# Reshaping a minibinder against an Hcp1 family protein

A methionine sits on a target helix, a turn away from two neighbouring cysteines and beside a strand open to backbone pairing. This site belongs to an Hcp1 family type VI secretion system effector from Hyphomicrobiales.

Target sequence: MATNMHLKIDSIPGESRKKGHEGQIEITSWAFGMDQQASVGHGHGSGAGRVSVRDVVLTKNICKADAALMQHCCSGKHIPEITMFCEKAGGDTTVEYVKIVMKQVLVTNHTVAGARESDAVVVDVSLNFAEYVVTYTQQAEDGSAGPTTTQGWNVAENRSAA

Starting minibinder: SMSKKDLNDPMKQLARLLKMFEEAEGDENLLAILTIKRRKAKTKDGKDGYSMRMELVVRRIDDDEPIRQIIVEVDPDGNVFVTEN

The predicted pose of the binder on its target:
């Protein structure tokens, strides 16, 4: 089953023609992670039990969004919100099985490599954010959307956001 | 050609590096890599901020040694440093 993945950034259009994601940015892979320090409070300026959230790292083929992504990385201007969607087929429709909303996003890496004979110019992007919310949707036995689970975290305030 | 004011403008530096990237991409024997990174750093006053580094590398596809390397760095206080080989 093929997985389709998109970024939605209202101010930065991409080139997707997928139904429900028109004009969004297609991505090919992503990685999301966080660490929690086991020792509470020691060596911290901000308090006990803080979660260390890694930047989201993603790959994509180059598209028209990349000029604006480079400019954001260069200027350091935050993006208010980026939504990542992961979908899979569910009968006659698609199921959005993972959705991640990131707020106050800083582009911390933009790397593009280009060679003449390649029509697949690959871009690496890293995103730092102040807050995230993850929604997971189970797929029902008939392939349709089932129950959802939502969790979130405010990294800057070290508290639940969902 | 860039003026001194333009050399201290990171957005004009990005435009310059992108043009060089595009020129290198048009050559069948070359590989161009343009990297822009922001990293957490302290200002001279000790406040939290970010440094920014742009790097253009142009090399032959089969050779790891750069033909051209340009590094533009901006410290958290906004000072711009350019290194070119």

Every structure and outcome here was computed, and none was measured in a laboratory.

The binder's first strand paired with the target from Thr108 to Gly114, while its second helix covered the target's Met70 and Cys74. Below, residues numbered 70 or higher are the target's, and the rest are the binder's. Each round started from, and was compared with, the working design, meaning the best so far.

## Round 1: lysine in place of Glu28, Leu31 and Arg38

Glu28 and Leu31 only grazed the target. Arg38 lay against Cys73, Gly76 and Leu106 and hydrogen-bonded to the backbones of Cys73 and Cys74. With these lysines, predicted affinity fell.

Lys28 met Glu117, but Lys38 lost Leu106 and the Cys73 hydrogen bond, and the binder's helix contacts shifted. Lysine probably could not bridge backbone oxygens as arginine's broader tip did.

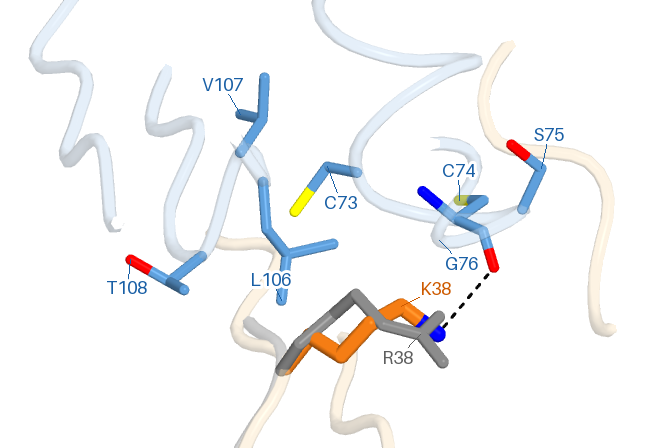
Lysine (orange) in place of Arg38 (gray), with target Cys73, Cys74 and Leu106 (blue). Each close-up shows one of several predicted models, with close polar atoms joined by dashes; the description keeps to bonds found in a majority of the models.

## Round 2: phenylalanine in place of Leu18, asparagine of Asp27, methionine of Ile36

Leu18 touched Met70, Ile36 touched Met70 and Cys73, and Asp27 brushed Arg116. These replacements appeared to improve modelled binding and entered the working design.

Phe18 kept Met70, Met36 added Cys74, and Leu34 settled against Val112, although Glu25 lost its backbone bond to Arg116 and Met54 eased off Cys74. Fuller hydrophobic packing may have helped, but no replacement was tested alone.

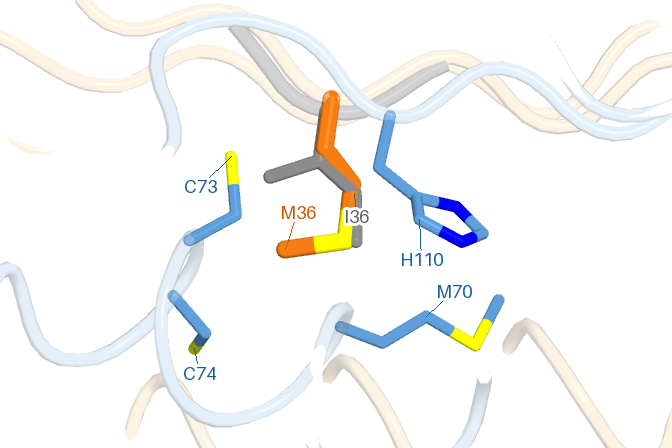
Methionine in place of Ile36, with target Met70, Cys73 and Cys74.

## Round 3: tyrosine in place of Phe18, lysine of Ala32 and Arg38

Phe18 rested on Met70, Ala32 paired with Gly114's backbone, and Arg38 bridged the cysteines. The prediction was that this set greatly weakened binding.

No reliable pose emerged. Losing arginine's bridge or putting a hydroxyl near Met70 could have contributed.

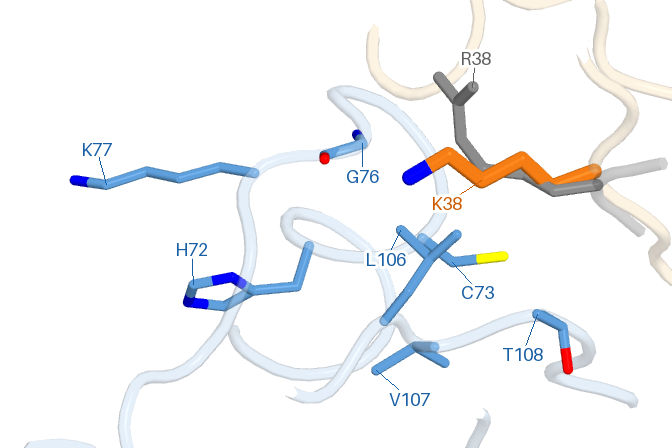
Lysine in place of Arg38, overlaid on the earlier pose near target Cys73 and Leu106.

## Round 4: proline in place of Met11, methionine of Leu30 and Arg38

Met11 touched Gln71 and Cys74, Leu30 skimmed Gly114 through Arg116, and Arg38 held the cysteine backbones. This form was predicted to grip far less tightly.

Its placement was uncertain. Methionine cannot make arginine's side-chain hydrogen bonds, and proline may have disturbed the binder's helix.

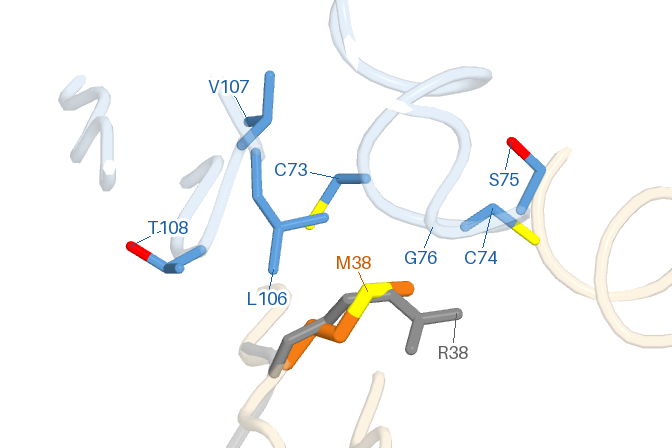
Methionine in place of Arg38, overlaid on the earlier pose near target Cys73 and Cys74.

## Round 5: glutamine in place of Thr35, isoleucine of Met36, proline of Arg38

Thr35 touched Thr111, Met36 covered Met70 and the cysteines, and Arg38's backbone paired with Thr108. In brief, the computed result was much worse.

No dependable complex formed. Proline lacks a backbone amide hydrogen, so it plausibly disrupted strand pairing besides removing arginine.

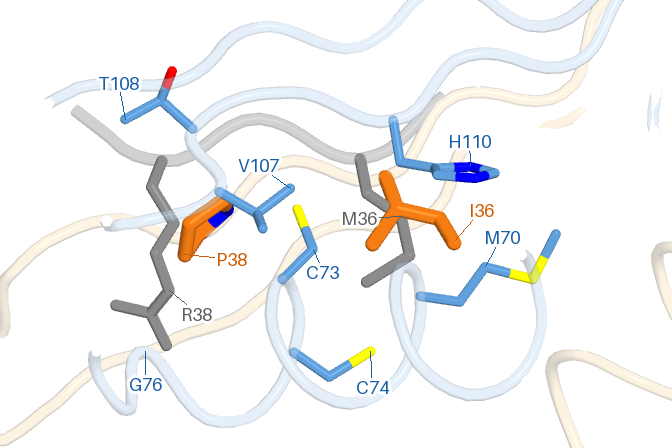
Isoleucine and proline in place of Met36 and Arg38, with target Met70, Cys73 and Thr108.

## Round 6: isoleucine in place of Phe21, methionine of Leu34, valine of Arg38

Phe21 and Leu34 shared Val112, while Arg38 reached the cysteines. Swapping these residues left a much weaker predicted binder.

The pose was unresolved. Valine suits strands but lacks arginine's reach and polar tip, a likely cost here.

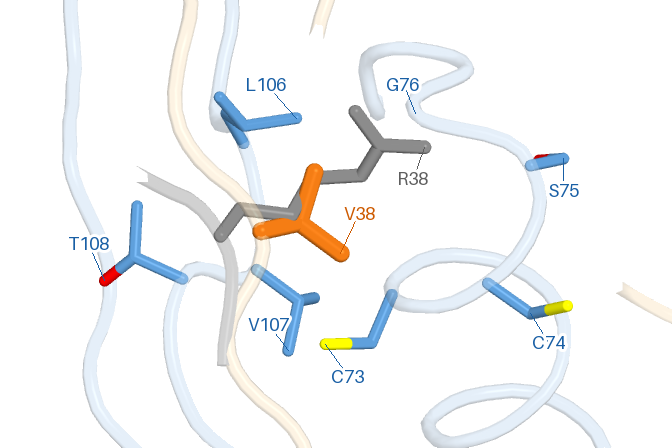
Valine in place of Arg38, overlaid on the earlier pose near target Cys74 and Leu106.

## Round 7: methionine in place of Leu14 and Arg38, asparagine of Thr35

Leu14 touched Met70 and Cys74, Thr35 met Thr111, and Arg38 bonded to the cysteine backbones. With these replacements, expected affinity fell sharply.

New contacts could not be trusted, but the missing arginine was again a suspect.

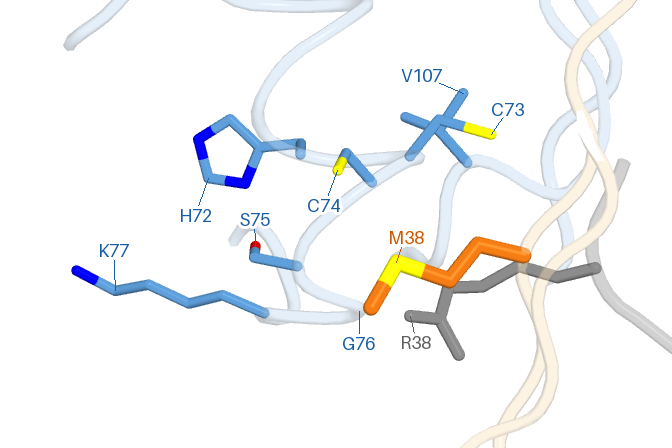
Methionine in place of Arg38, overlaid on the earlier pose near target Cys73 and Gly76.

## Round 8: methionine in place of Leu14, leucine of Phe18, tyrosine of Phe21

Leu14 and Phe18 lay against Met70, and Phe21 against Val112 and Ala113. The combination appeared to impair modelled binding.

Met14 added Gln71, Leu18 kept Met70, and Tyr21 traded Ala113 for a hydrogen bond to Gly114's backbone. Thr35 also bonded to Thr111. Extra hydrogen bonds perhaps failed to repay a poorer hydrophobic fit.

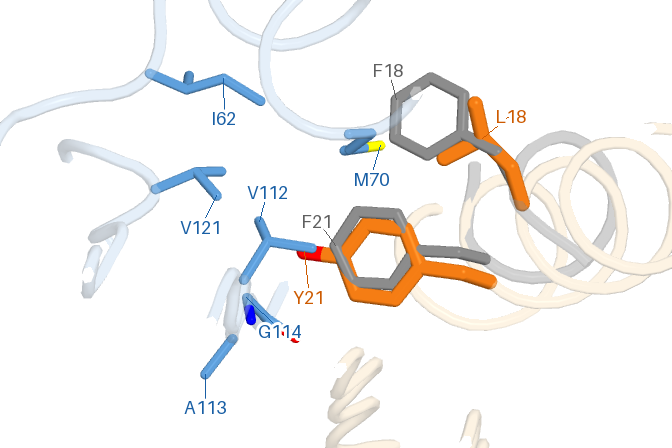
Tyrosine and leucine in place of Phe21 and Phe18, with target Met70, Val112 and Gly114.

## Round 9: threonine in place of Phe18, serine of Ala32, aspartate of Leu34

Phe18 covered Met70, while Ala32 and Leu34 paired with Gly114 and Val112. The computed verdict was greatly weakened binding.

No convincing pose appeared, even with Arg38 present. Polar groups probably suited the greasy Met70 and Val112 poorly.

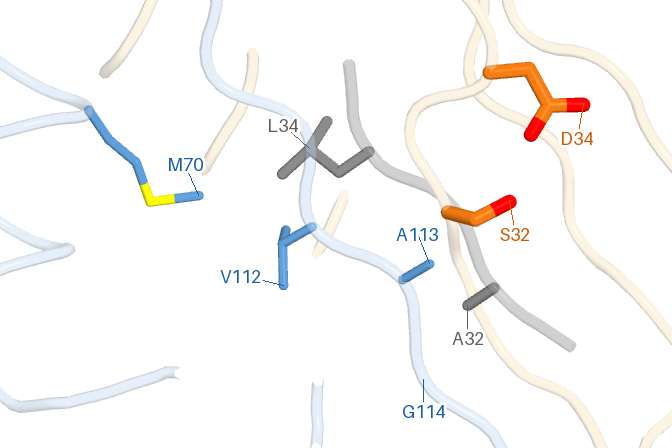
Aspartate and serine in place of Leu34 and Ala32, overlaid on the earlier pose near target Val112 and Gly114.

## Round 10: valine in place of Ala32, glutamate of Ile33, tryptophan of Leu34

The old residues met Gly114, Ala113 and Val112, respectively. This form gripped far less tightly in the prediction.

Its position remained unclear. Added bulk or charge may have upset the paired strands.

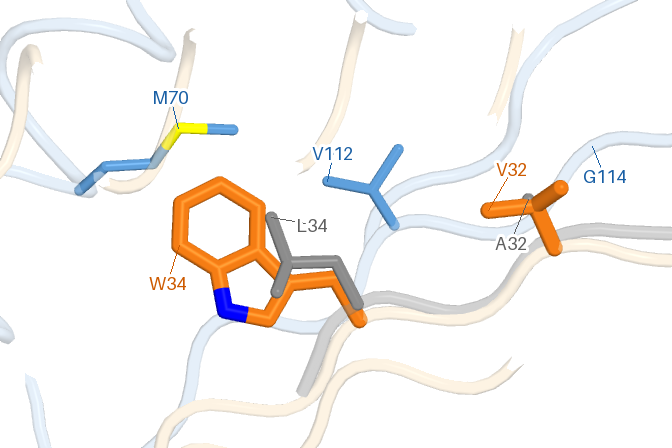
Tryptophan and valine in place of Leu34 and Ala32, with target Met70, Val112 and Gly114.

## Round 11: leucine in place of Asn8, serine of Thr35, isoleucine of Met36

Asn8 had no lasting target contact, Thr35 touched Thr111, and Met36 covered Met70 and the cysteines. In a word, the prediction was better, and this became the working design.

Ser35 and Ile36 kept their predecessors' partners, Leu8 found no steady one, and Leu14 regained Gln71. Isoleucine's preference for strands may have helped, but the contacts hardly explained the gain.

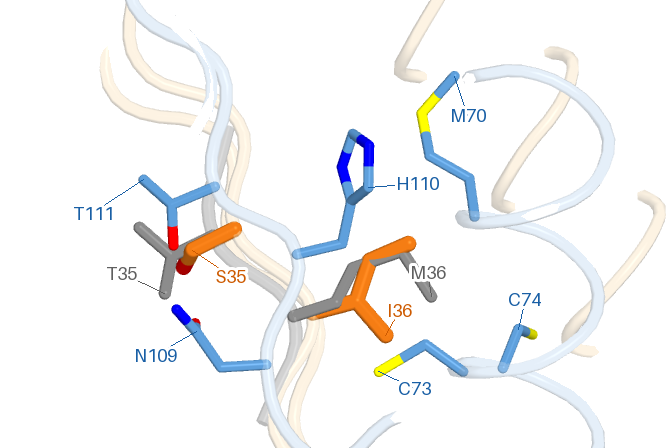
Isoleucine and serine in place of Met36 and Thr35, with target Met70, Cys74 and Thr111.

## Round 12: glutamine in place of Leu30, phenylalanine of Leu34, isoleucine of Arg38

Leu30 grazed Gly114 and Ala115, Leu34 paired with Val112, and Arg38 bridged the cysteines. The swaps left a far weaker predicted binder.

No credible arrangement emerged, possibly reflecting lost hydrogen bonds at position 38 or crowding at 34.

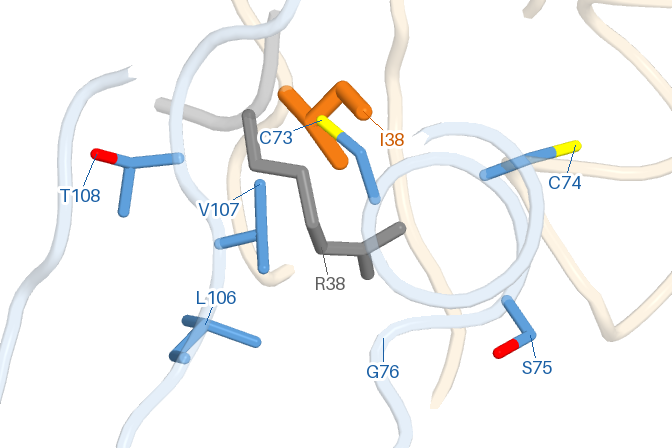
Isoleucine in place of Arg38, overlaid on the earlier pose near target Cys73 and Cys74.

## Round 13: methionine in place of Phe21, aspartate of Asn27, serine of Asp63

Phe21 spanned Val112 and Ala113, Asn27 brushed Arg116, and Asp63 had no consistent target partner. With these replacements, computed affinity fell.

Met21 kept only Val112, while contacts at the other positions were unchanged. A flat ring probably covered this patch better than a flexible chain.

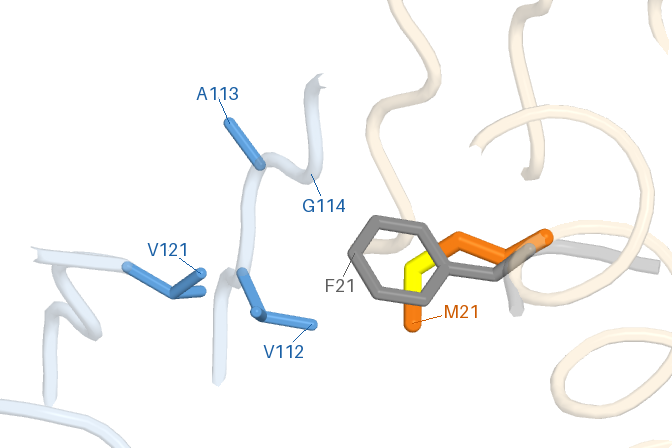
Methionine in place of Phe21, with target Val112 and Ala113.

## Round 14: aspartate in place of Phe18 and Asn27, methionine of Phe21

Phe18 touched Met70, Phe21 covered Val112 and Ala113, and Asn27 skimmed Arg116. This set appeared to impair predicted binding severely.

The pose was unreliable. Met21 and Asp27 had also featured in the previous, milder loss, pointing to the charge of Asp18 beside Met70 as the likely extra cost.

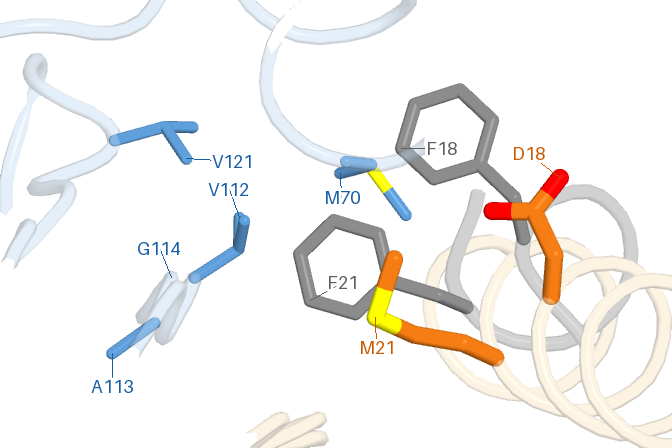
Methionine and aspartate in place of Phe21 and Phe18, with target Met70 and Val112.

## Round 15: tryptophan in place of Leu14, threonine of Leu34, leucine of Met54

Leu14 nestled against Met70, Gln71 and Cys74, Leu34 paired with Val112, and Met54 grazed Cys74. The forecast was much weaker binding.

No clear binding mode appeared. Tryptophan may have been too large to fit against the target helix.

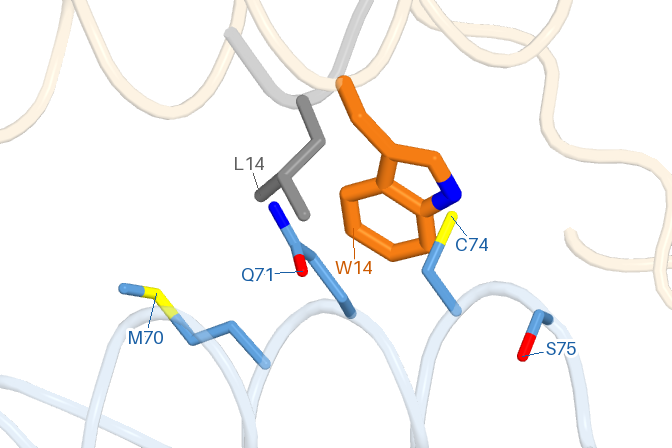
Tryptophan in place of Leu14, overlaid on the earlier pose near target Met70, Gln71 and Cys74.

## Round 16: glutamine in place of Glu25, valine of Leu31, asparagine of Leu34

Glu25 touched Gly114 and Val121, Leu31 brushed Gly114 and Ala115, and Leu34 paired with Val112. This form was expected to grip far less tightly.

Its contacts were uncertain. Asparagine, polar and a poor strand former, may have destabilised the pairing.

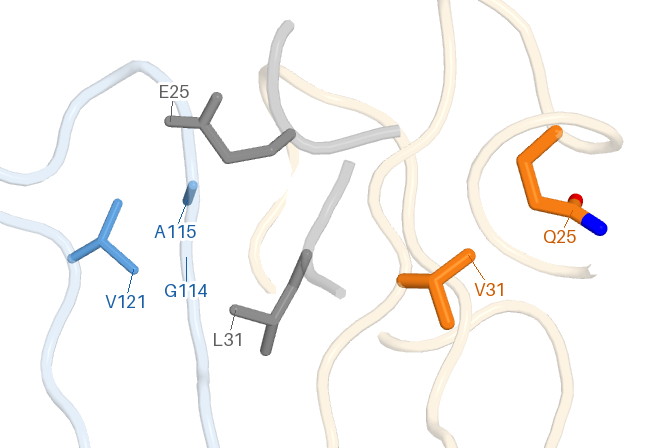
Glutamine and valine in place of Glu25 and Leu31, overlaid on the earlier pose near target Gly114 and Val121.

## The final design

The best design came from round 11, with predicted binding far better than the start's. It carried Leu8, Phe18, Asn27 and Ser35, with the original Ile36 restored.

Final sequence: SMSKKDLLDPMKQLARLFKMFEEAEGNENLLAILSIKRRKAKTKDGKDGYSMRMELVVRRIDDDEPIRQIIVEVDPDGNVFVTEN

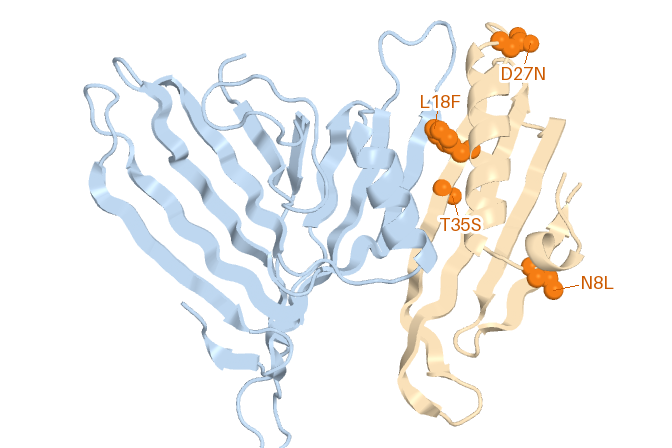
The final complex, with the target pale blue, the binder pale orange and changed side chains as orange spheres.

## What this target wants

The predictions favored a binder strand pairing through positions 32, 34, 36 and 38 with the target's Gly114, Val112, His110 and Thr108. Along it, they preferred small Ala32, medium-sized hydrophobic Leu34, isoleucine or methionine at 36, and Arg38 reaching the cysteine backbones. On the binder's helix, they favored hydrophobic Met11 and Leu14 against Cys74, Phe18 on Met70, and Phe21 across Val112 and Ala113.

Replacements always came in groups, so individual effects remain inferences. Still, every set that replaced Arg38, Leu34, Phe18 or Phe21 fared worse. The predictions argued for keeping those residues and avoiding proline in the pairing strand, polar groups against Met70 or Val112, and oversized side chains at positions 14 and 34.